# Designing a minibinder against a Cellulomonas transferase

The target is a transferase from Cellulomonas.

Target sequence: MRACAVQIESVDGAVRRYRRHPNGGGLVEVTATVAESATVHESAYVESGSVLGDGTHVGPGCWIESGARIGTDVTVGQNAHLGSGSRIGDGARIGANARLGTSVVVAAGARVAIDARVADRGVVLDRRRARSSDFQTAA

Starting minibinder: MKKEITLKVELKTVEEKKEARFILVMAAAGIVENSEEDTVIVITLSVVKEDGTTLTERITVTPED

Computed backbone of the complex, before any changes:
């Protein structure tokens, strides 16, 4: 079976190289740190500098932008888009088709709804742990 | 028999270029991996900004031995 090499060369001379991740076959930029036990679906794409922890599962069609930090045992639903520098805590669940902006923080164990849109620098808390009083965020 | 496919794609915005890159890389990888012939795909993505400057990326997808 033949594998491919993917290289992207930018006008400033920067070069990004991608290889298939052994567990699931997703394309992973070589500077990313993806645990061997993490599953990255063959149609998923992991950009430079991202970190994916043990036991994490990235579904089909997902796009993990540069510098994202994803903890252990995270599930990322199909077609989710995680923006640059986002941090996803251990055990979090990212719903299908969710779109997280840049530098979003998802707390450990938190659940991001299917189709959710989380603005740049947004914070998603574990609702069971964070709910101790009535509060609400302005829309 | 060896085959080389080249594409030049001009986009309107940097965001469109990022989206196109994602789609085109995945498509090209599939083609190269499933081709009976050695196939190389080279894609040039460009955005010409309002001030006339051009942002360019060259994607090269090659089979590995």
């Amino acid at each position: 079976m033949r594998a491919c090499a993917v290289q992207i060369e930018s006008v400033d001379g920067a070069v990004r190289r991608y290889r298939r991740h052994p567990n699931g076959g997703g394309l992973v930029e070589v500077t990313a740190t993806v645990a061997e036990s993490a599953t990255v679906h063959e149609s998923a794409y992991v950009e430079s500098g991202s970190v994916l922890g043990d036991g994490t599962h990235v579904g089909p069609g997902c796009w993990i932008e540069s510098g994202a930090r994803i903890g252990t045992d995270v599930t990322v639903g199909q077609n989710a888009h995680l923006g640059s520098g986002s941090r996803i805590g251990d055990g979090a669940r990212i719903g299908a088709n969710a779109r997280l902006g840049t530098s979003v923080v998802v707390a450990a164990g938190a659940r991001v709804a299917i189709d959710a849109r989380v603005a740049d620098r947004g914070v998603v808390l574990d609702r069971r742990r964070a709910r101790s009083s009535d509060f609400q965020t302005a829309a | 028999m060896k085959k080389e496919i080249t594409l030049k794609v001009e986009l309107k915005t940097v965001e469109e270029k990022k989206e196109a890159r994602f789609i085109l890389v995945m498509a090209a990888a599939g083609i190269v991996e499933n081709s009976e012939e050695d196939t190389v795909i080279v894609i040039t993505l460009s955005v010409v900004k309002e001030d006339g400057t051009t942002l360019t990326e060259r994607i090269t997808v090659t089979p590995e031995d």

All structures and binding effects here were computed rather than measured, so they may be mistaken.

## Candidate 1

Phe22 to His, Thr56 to Ile, Val61 to Leu and Glu64 to Pro together were expected to reduce affinity sharply, and the starting design remained the baseline. His22 and Ile56 kept their predecessors' contacts, but Leu61, in the binder's third strand, lost the target's Cys4. Just beyond that strand, Pro64 gave up a backbone hydrogen bond to the target's Ala3 and a salt bridge with its Arg19. Proline has neither an amide hydrogen nor a charge, making it the likeliest culprit.

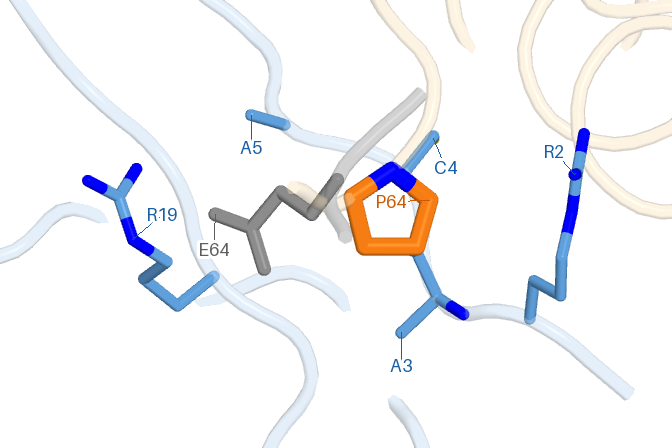
Glu64 to Pro near the target's Ala3 and Arg19, with the old side chain gray, the new one orange and target residues blue. The close-ups each come from a single predicted structure, whose polar contacts are dashed; the description keeps to bonds found in a majority of the models.

## Candidate 2

With Val25 to Phe and Thr62 to Arg, the design was predicted to bind far more weakly and was dropped. Val25, on the binder's helix, had rested against the target's Val6, while Thr62 had paired with the backbone of its Ala5. The new complex could not be modelled reliably, so crowding by the phenyl ring is only a guess.

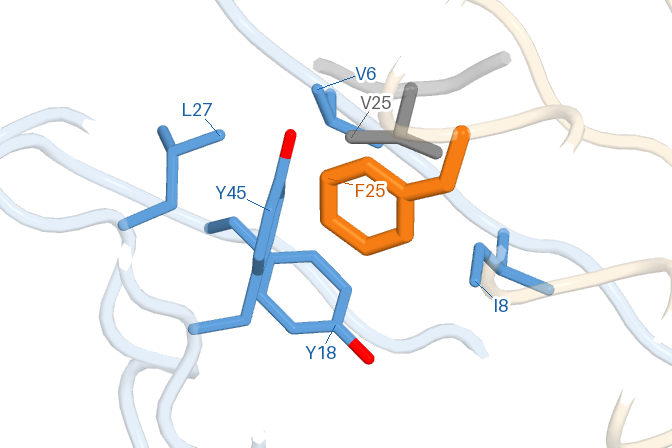
Val25 to Phe, with the target's Val6, Ile8 and Tyr45.

## Candidate 3

Phe22 to Asn and Asp65 to Gly left predicted affinity about the same, and the baseline stood. On the helix, Asn22 still lay against the target's Tyr45 and Trp63 and added a hydrogen bond involving the backbone to Tyr45, suggesting that this aromatic patch does not require an aromatic partner. The binder's terminal Asp65 had only grazed the target's Arg2, so glycine had little to lose.

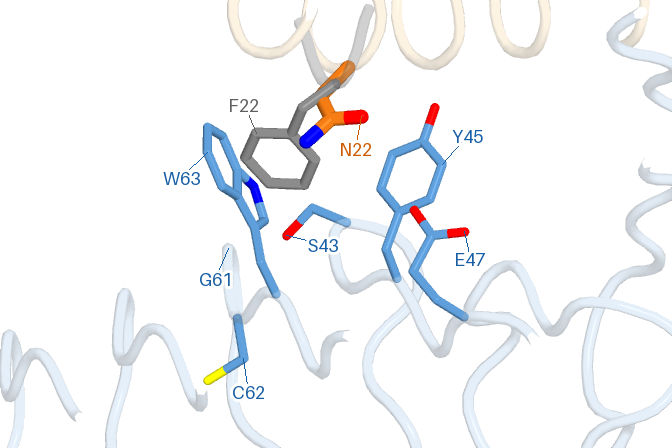
Phe22 to Asn beside the target's Tyr45 and Trp63.

## Candidate 4

Lys18 to Arg, Phe22 to His, Val25 to Ile and Asp38 to Ser performed much like the baseline in silico and were not kept. Arg18 preserved the lysine's contacts with the target's Trp63 and Glu65, and Ile25 reached beyond Val6 to the target's Ile8 and Tyr45. However, His22 lost Trp63, and the salt bridges from binder positions 38 and 21 to the target's Arg2 and Glu47 disappeared. Gains and losses may have cancelled.

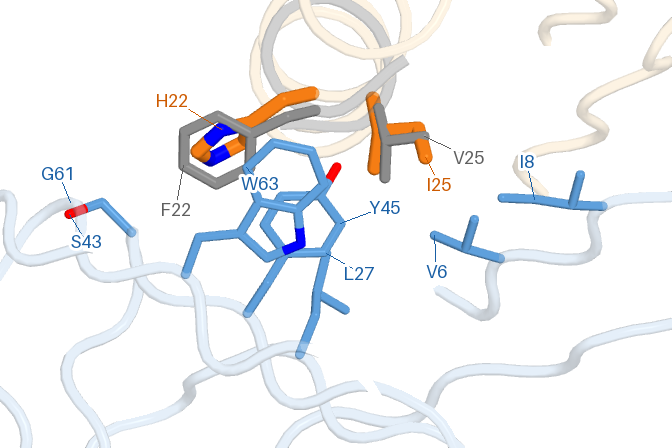
Phe22 to His and Val25 to Ile, with the target's Val6, Ile8, Tyr45 and Trp63.

## Candidate 5

Combining Arg21 to Met with Val32 to Leu gave what was expected to be a much weaker binder, which was set aside. Both sit on the helix. Met21 still covered the target's Ile8 and removed a positive charge near its Arg16, but could not pair with its Glu47. Leu32 lost the valine's contact with the target's Cys4. Since candidate 4 had tolerated losing the Glu47 bridge, poorer packing at position 32 seems the stronger explanation.

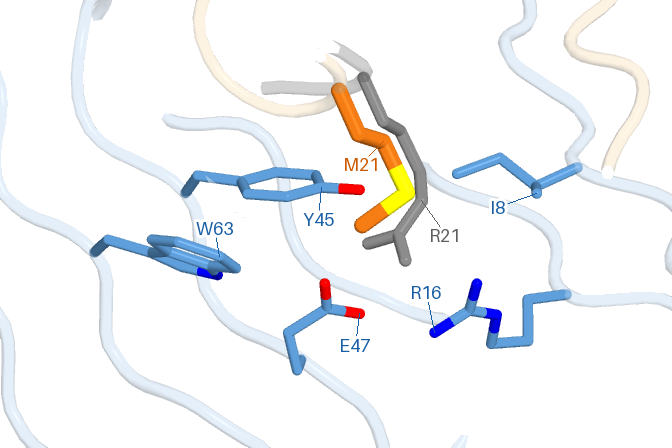
Arg21 to Met among the target's Ile8, Arg16 and Glu47.

## Candidate 6

Phe22 to Ile and Thr62 to Ile were predicted to bind about as well as the baseline, which was retained. Ile22 met the target's Tyr45 and Trp63 as the ring had. Ile62 kept the main-chain hydrogen bond to the target's Ala5, as one might expect when one strand-favoring, beta-branched residue replaces another.

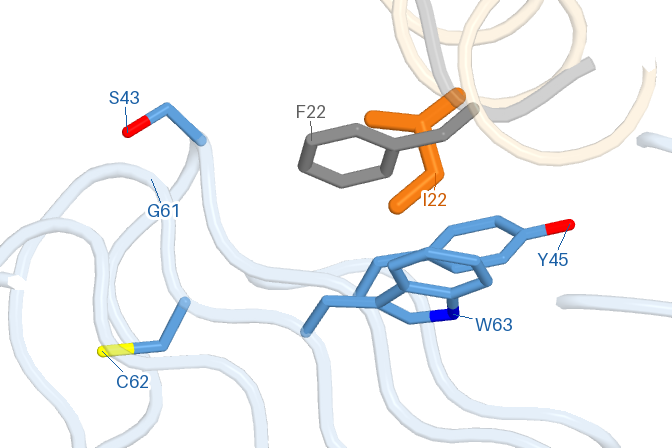
Phe22 to Ile against the target's Tyr45 and Trp63.

## Candidate 7

No clear change in affinity was expected from Arg21 to Ile and Arg58 to Lys, and neither was adopted. Ile21 only brushed the target's Ile8 and lost the Glu47 bridge, perhaps offset by relief of repulsion from the target's Arg16. In the strand, Lys58 kept the backbone bond to the target's Glu9 but not the salt bridge. This tolerance at position 21 pointed further toward Leu32 as the problem in candidate 5.

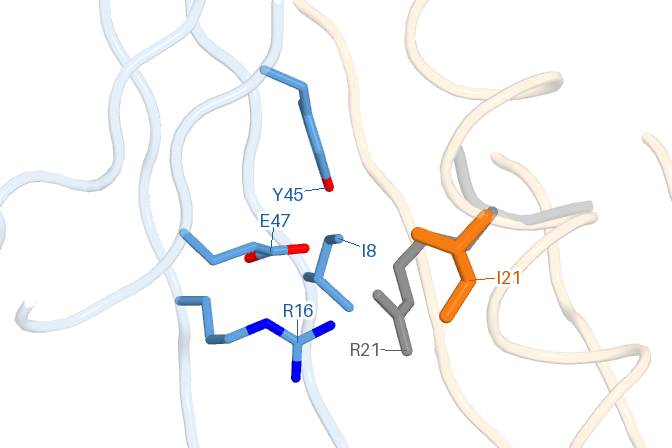
Arg21 to Ile, with the target's Ile8, Arg16 and Glu47.

## Candidate 8

Lys18 to Glu with Phe22 to Arg was predicted to bind more tightly, and this became the baseline. Glu18 gave up the lysine's contacts with the target's Trp63 and Glu65. Arg22 lay against the target's Tyr45 and Trp63 and, like the binder's Met26, gained a backbone-mediated hydrogen bond to Tyr45. Arginine's long chain and flat, charged tip suit aromatic surfaces, which may explain the gain, although the two substitutions were not separated.

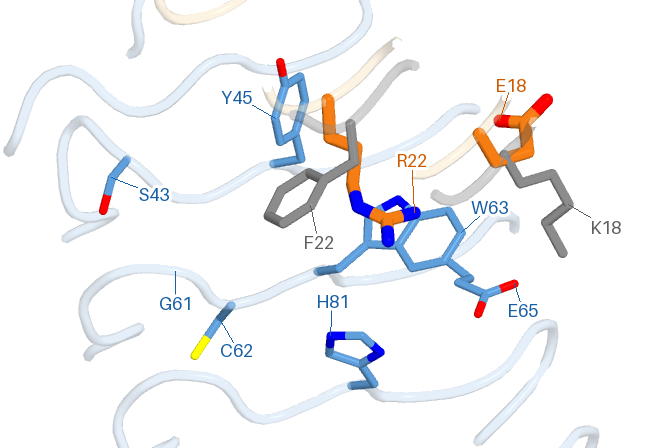
Phe22 to Arg and Lys18 to Glu, with the target's Tyr45, Trp63 and Glu65.

## Candidate 9

Asp38 to Pro and Glu57 to Asp were expected to enhance affinity, and both were carried forward. In the strand, the shorter Asp57 kept the packing on the target's Ile8 and the bridge to its Arg16, while adding a hydrogen bond to its Ser10. Pro38 surrendered the bridge to the target's Arg2, but the binder's Ser35 picked up a backbone hydrogen bond to that residue. A better-placed carboxylate, a stiffer loop or both could be responsible.

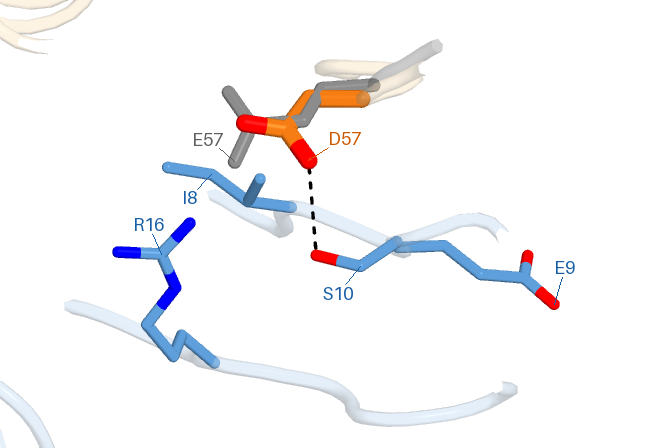
Glu57 to Asp beside the target's Ile8, Ser10 and Arg16.

## Candidate 10

Glu18 to Lys and Glu33 to Asp underperformed by a wide margin in silico and were rejected. Lys18 recovered its original contacts. Asp33, late in the helix, still reached the target's Cys4 and Arg20 but lost packing on its Met1 and a backbone bond to its Arg2. The binder's Arg21 and Asp57 also lost their salt bridges. The shorter acid may have pulled the helix out of position, though the restored lysine could have contributed.

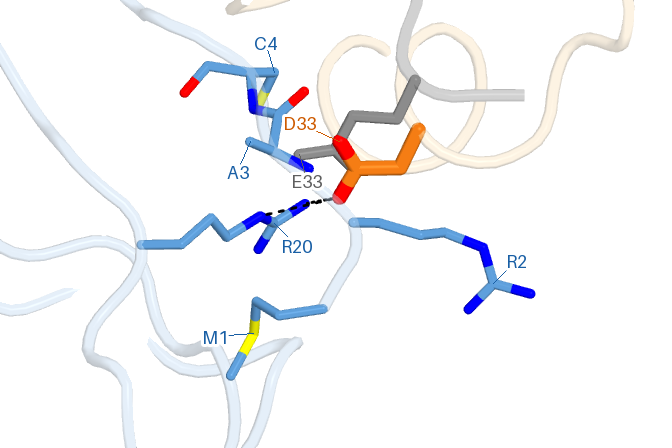
Glu33 to Asp, with the target's Met1, Arg2, Cys4 and Arg20.

## Candidate 11

Glu15 to Leu and Asn34 to Arg made no appreciable difference to predicted binding, so the baseline held. Helix position 15 had no lasting contact with the target in either form. Arg34 settled against the target's Met1, which asparagine had hardly reached, but packing on a chain terminus may be worth little.

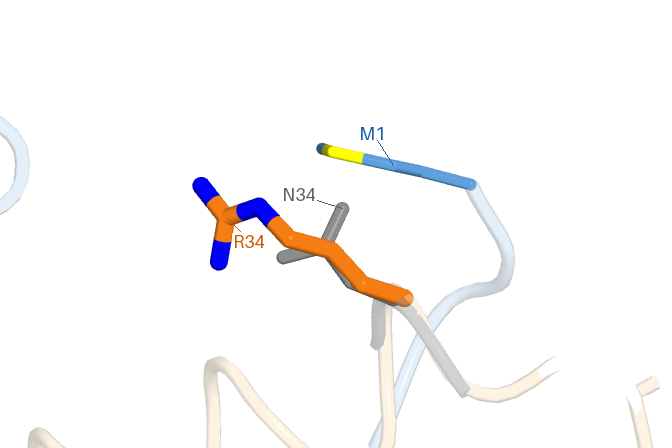
Asn34 to Arg next to the target's Met1.

## Candidate 12

The design carrying Arg22 to Tyr and Arg58 to Lys was predicted to bind much worse and went no further. Lys58 preserved the backbone bond to the target's Glu9 and had been tolerated in candidate 7, so suspicion falls on Tyr22. Yet the tyrosine still packed on the target's Tyr45 and Trp63 and added hydrogen bonds to the backbone of its Ser43 and Gly61. The contacts do not explain the loss.

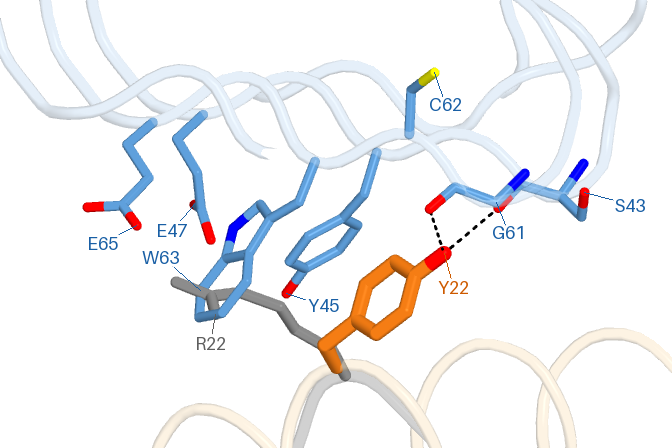
Arg22 to Tyr, with the target's Ser43, Tyr45, Gly61 and Trp63.

## Candidate 13

Glu19 to Asn, Asn34 to Arg, Arg58 to Lys and Thr62 to Glu yielded what was expected to be a stronger binder, and it became the new baseline. Asn19 lost a faint contact with the target's Trp63, while Arg34 again met its Met1. Lys58 and Glu62 maintained the backbone pairing with the target's Glu9 and Ala5. The binder's Pro63 and Glu64 gained packing on the target's Arg2 and Arg19, respectively. The strand's end may have seated better, but no single substitution can be credited.

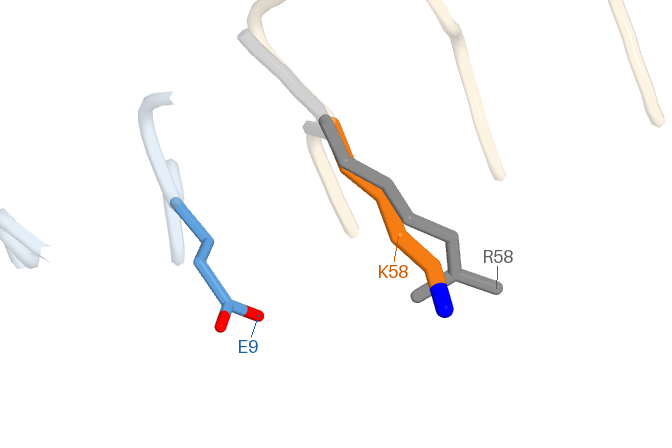
Arg58 to Lys opposite the target's Glu9.

## Candidate 14

Glu15 to Leu and Lys17 to Arg were expected to reduce affinity and were discarded. Leu15 stayed clear of the target, and Arg17, previously out of contact as lysine, just skimmed the target's Ser10. Elsewhere, the binder's Arg21 and Asp57 lost their salt bridges, and its Met26 lost the hydrogen bond to the target's Tyr45. Leu15 had been tolerated in candidate 11, so an indirect effect of Arg17 on the helix is plausible.

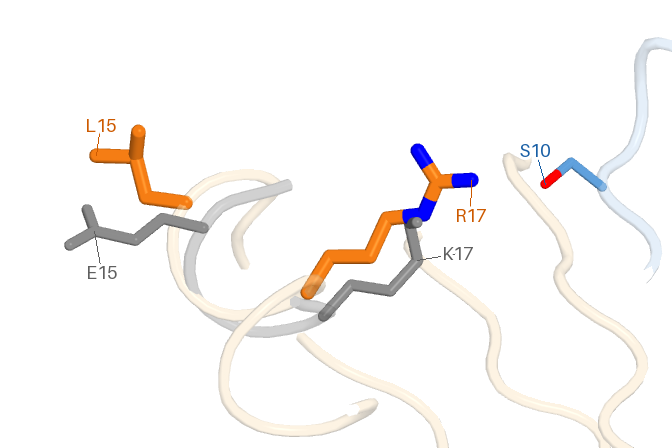
Lys17 to Arg and Glu15 to Leu, with the target's Ser10.

## Candidate 15

Lys17 to Arg paired with Ser35 to Ala was predicted to bind more weakly, leaving the baseline unchanged. Arg17 made no sustained contact, and Ala35 kept the loop's backbone bond to the target's Arg2. The binder even gained packing on the target's Met1 and Ser10, so the contacts offer no clear cause.

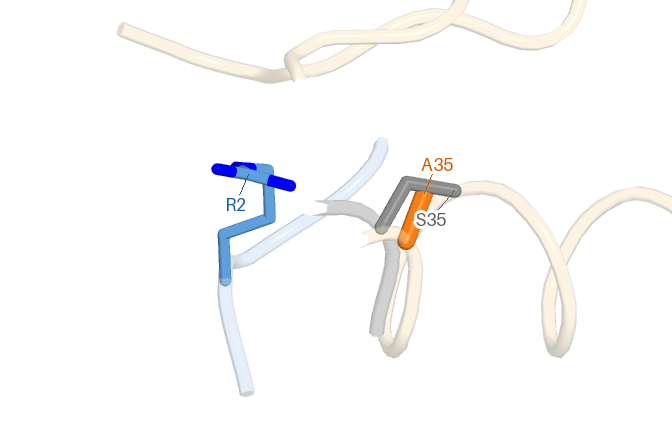
Ser35 to Ala beside the target's Arg2.

## Candidate 16

Lys17 to Arg with Met26 to Leu underperformed in silico and was not retained. On the helix, Leu26 still contacted the target's Ser43 and Tyr45 but no longer its Leu27 or Glu42. Methionine's longer, flexible chain may fit this surface better. However, Arg17, again out of contact, was present in candidates 14 and 15 too, so leucine cannot be blamed with confidence.

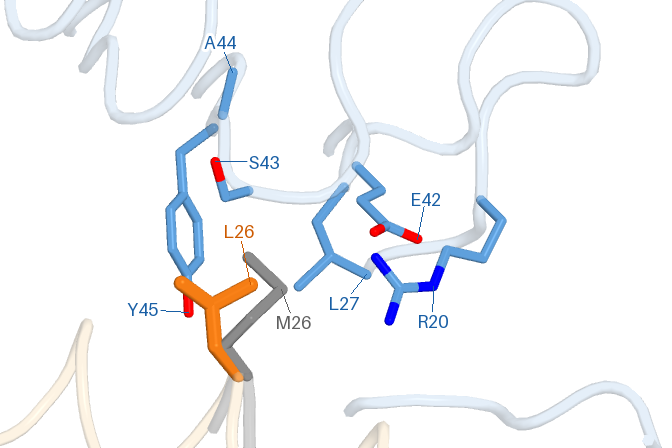
Met26 to Leu, with the target's Leu27, Glu42, Ser43 and Tyr45.

## The final design

Candidate 13 was the best overall, combining its substitutions with those of candidates 8 and 9. It was predicted to bind far better than the starting design, with a confidently modelled interface.

Final sequence: MKKEITLKVELKTVEEKENARRILVMAAAGIVERSEEPTVIVITLSVVKEDGTTLTDKITVEPED

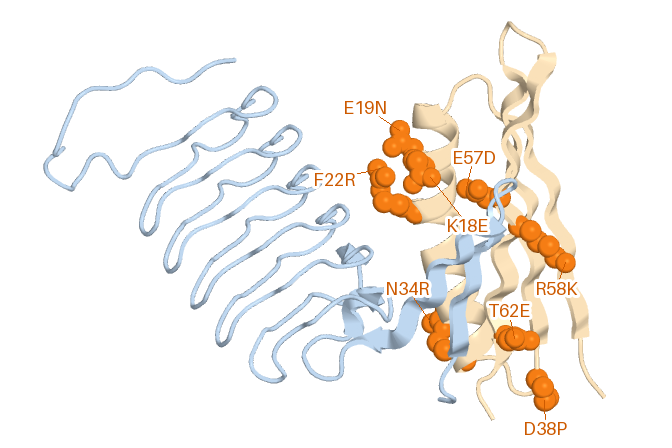
The final complex, with the target pale blue, the binder pale orange and side chains that differ from the start as orange spheres.

## What this target wants

The predictions favor a binder strand, residues 56 to 64, that pairs with the target's backbone from Val11 to Ala3. Side chains at 58 and 62 could vary, whereas hydrophobic Ile59 and Val61 covered the target's Ile8, Val6 and Cys4. Acids suited both ends, with Asp57 meeting the target's Arg16 and Ser10, and Glu64 its Arg19.

On the helix, the predictions favor Arg22, alongside Glu18, against the target's Tyr45 and Trp63, compact hydrophobic residues at 25 and 32, and flexible Met26. Glu33 supplied a long acid for the target's Arg20, and the following loop, with Ser35 and Pro38, held its Arg2. The salt bridge from binder position 21 appeared dispensable.

The predictions argue against proline at 64, tyrosine at 22, phenylalanine at 25, leucine at 32, aspartate at 33 and arginine at 17. Each was tested only alongside other substitutions, so these cautions are inferences.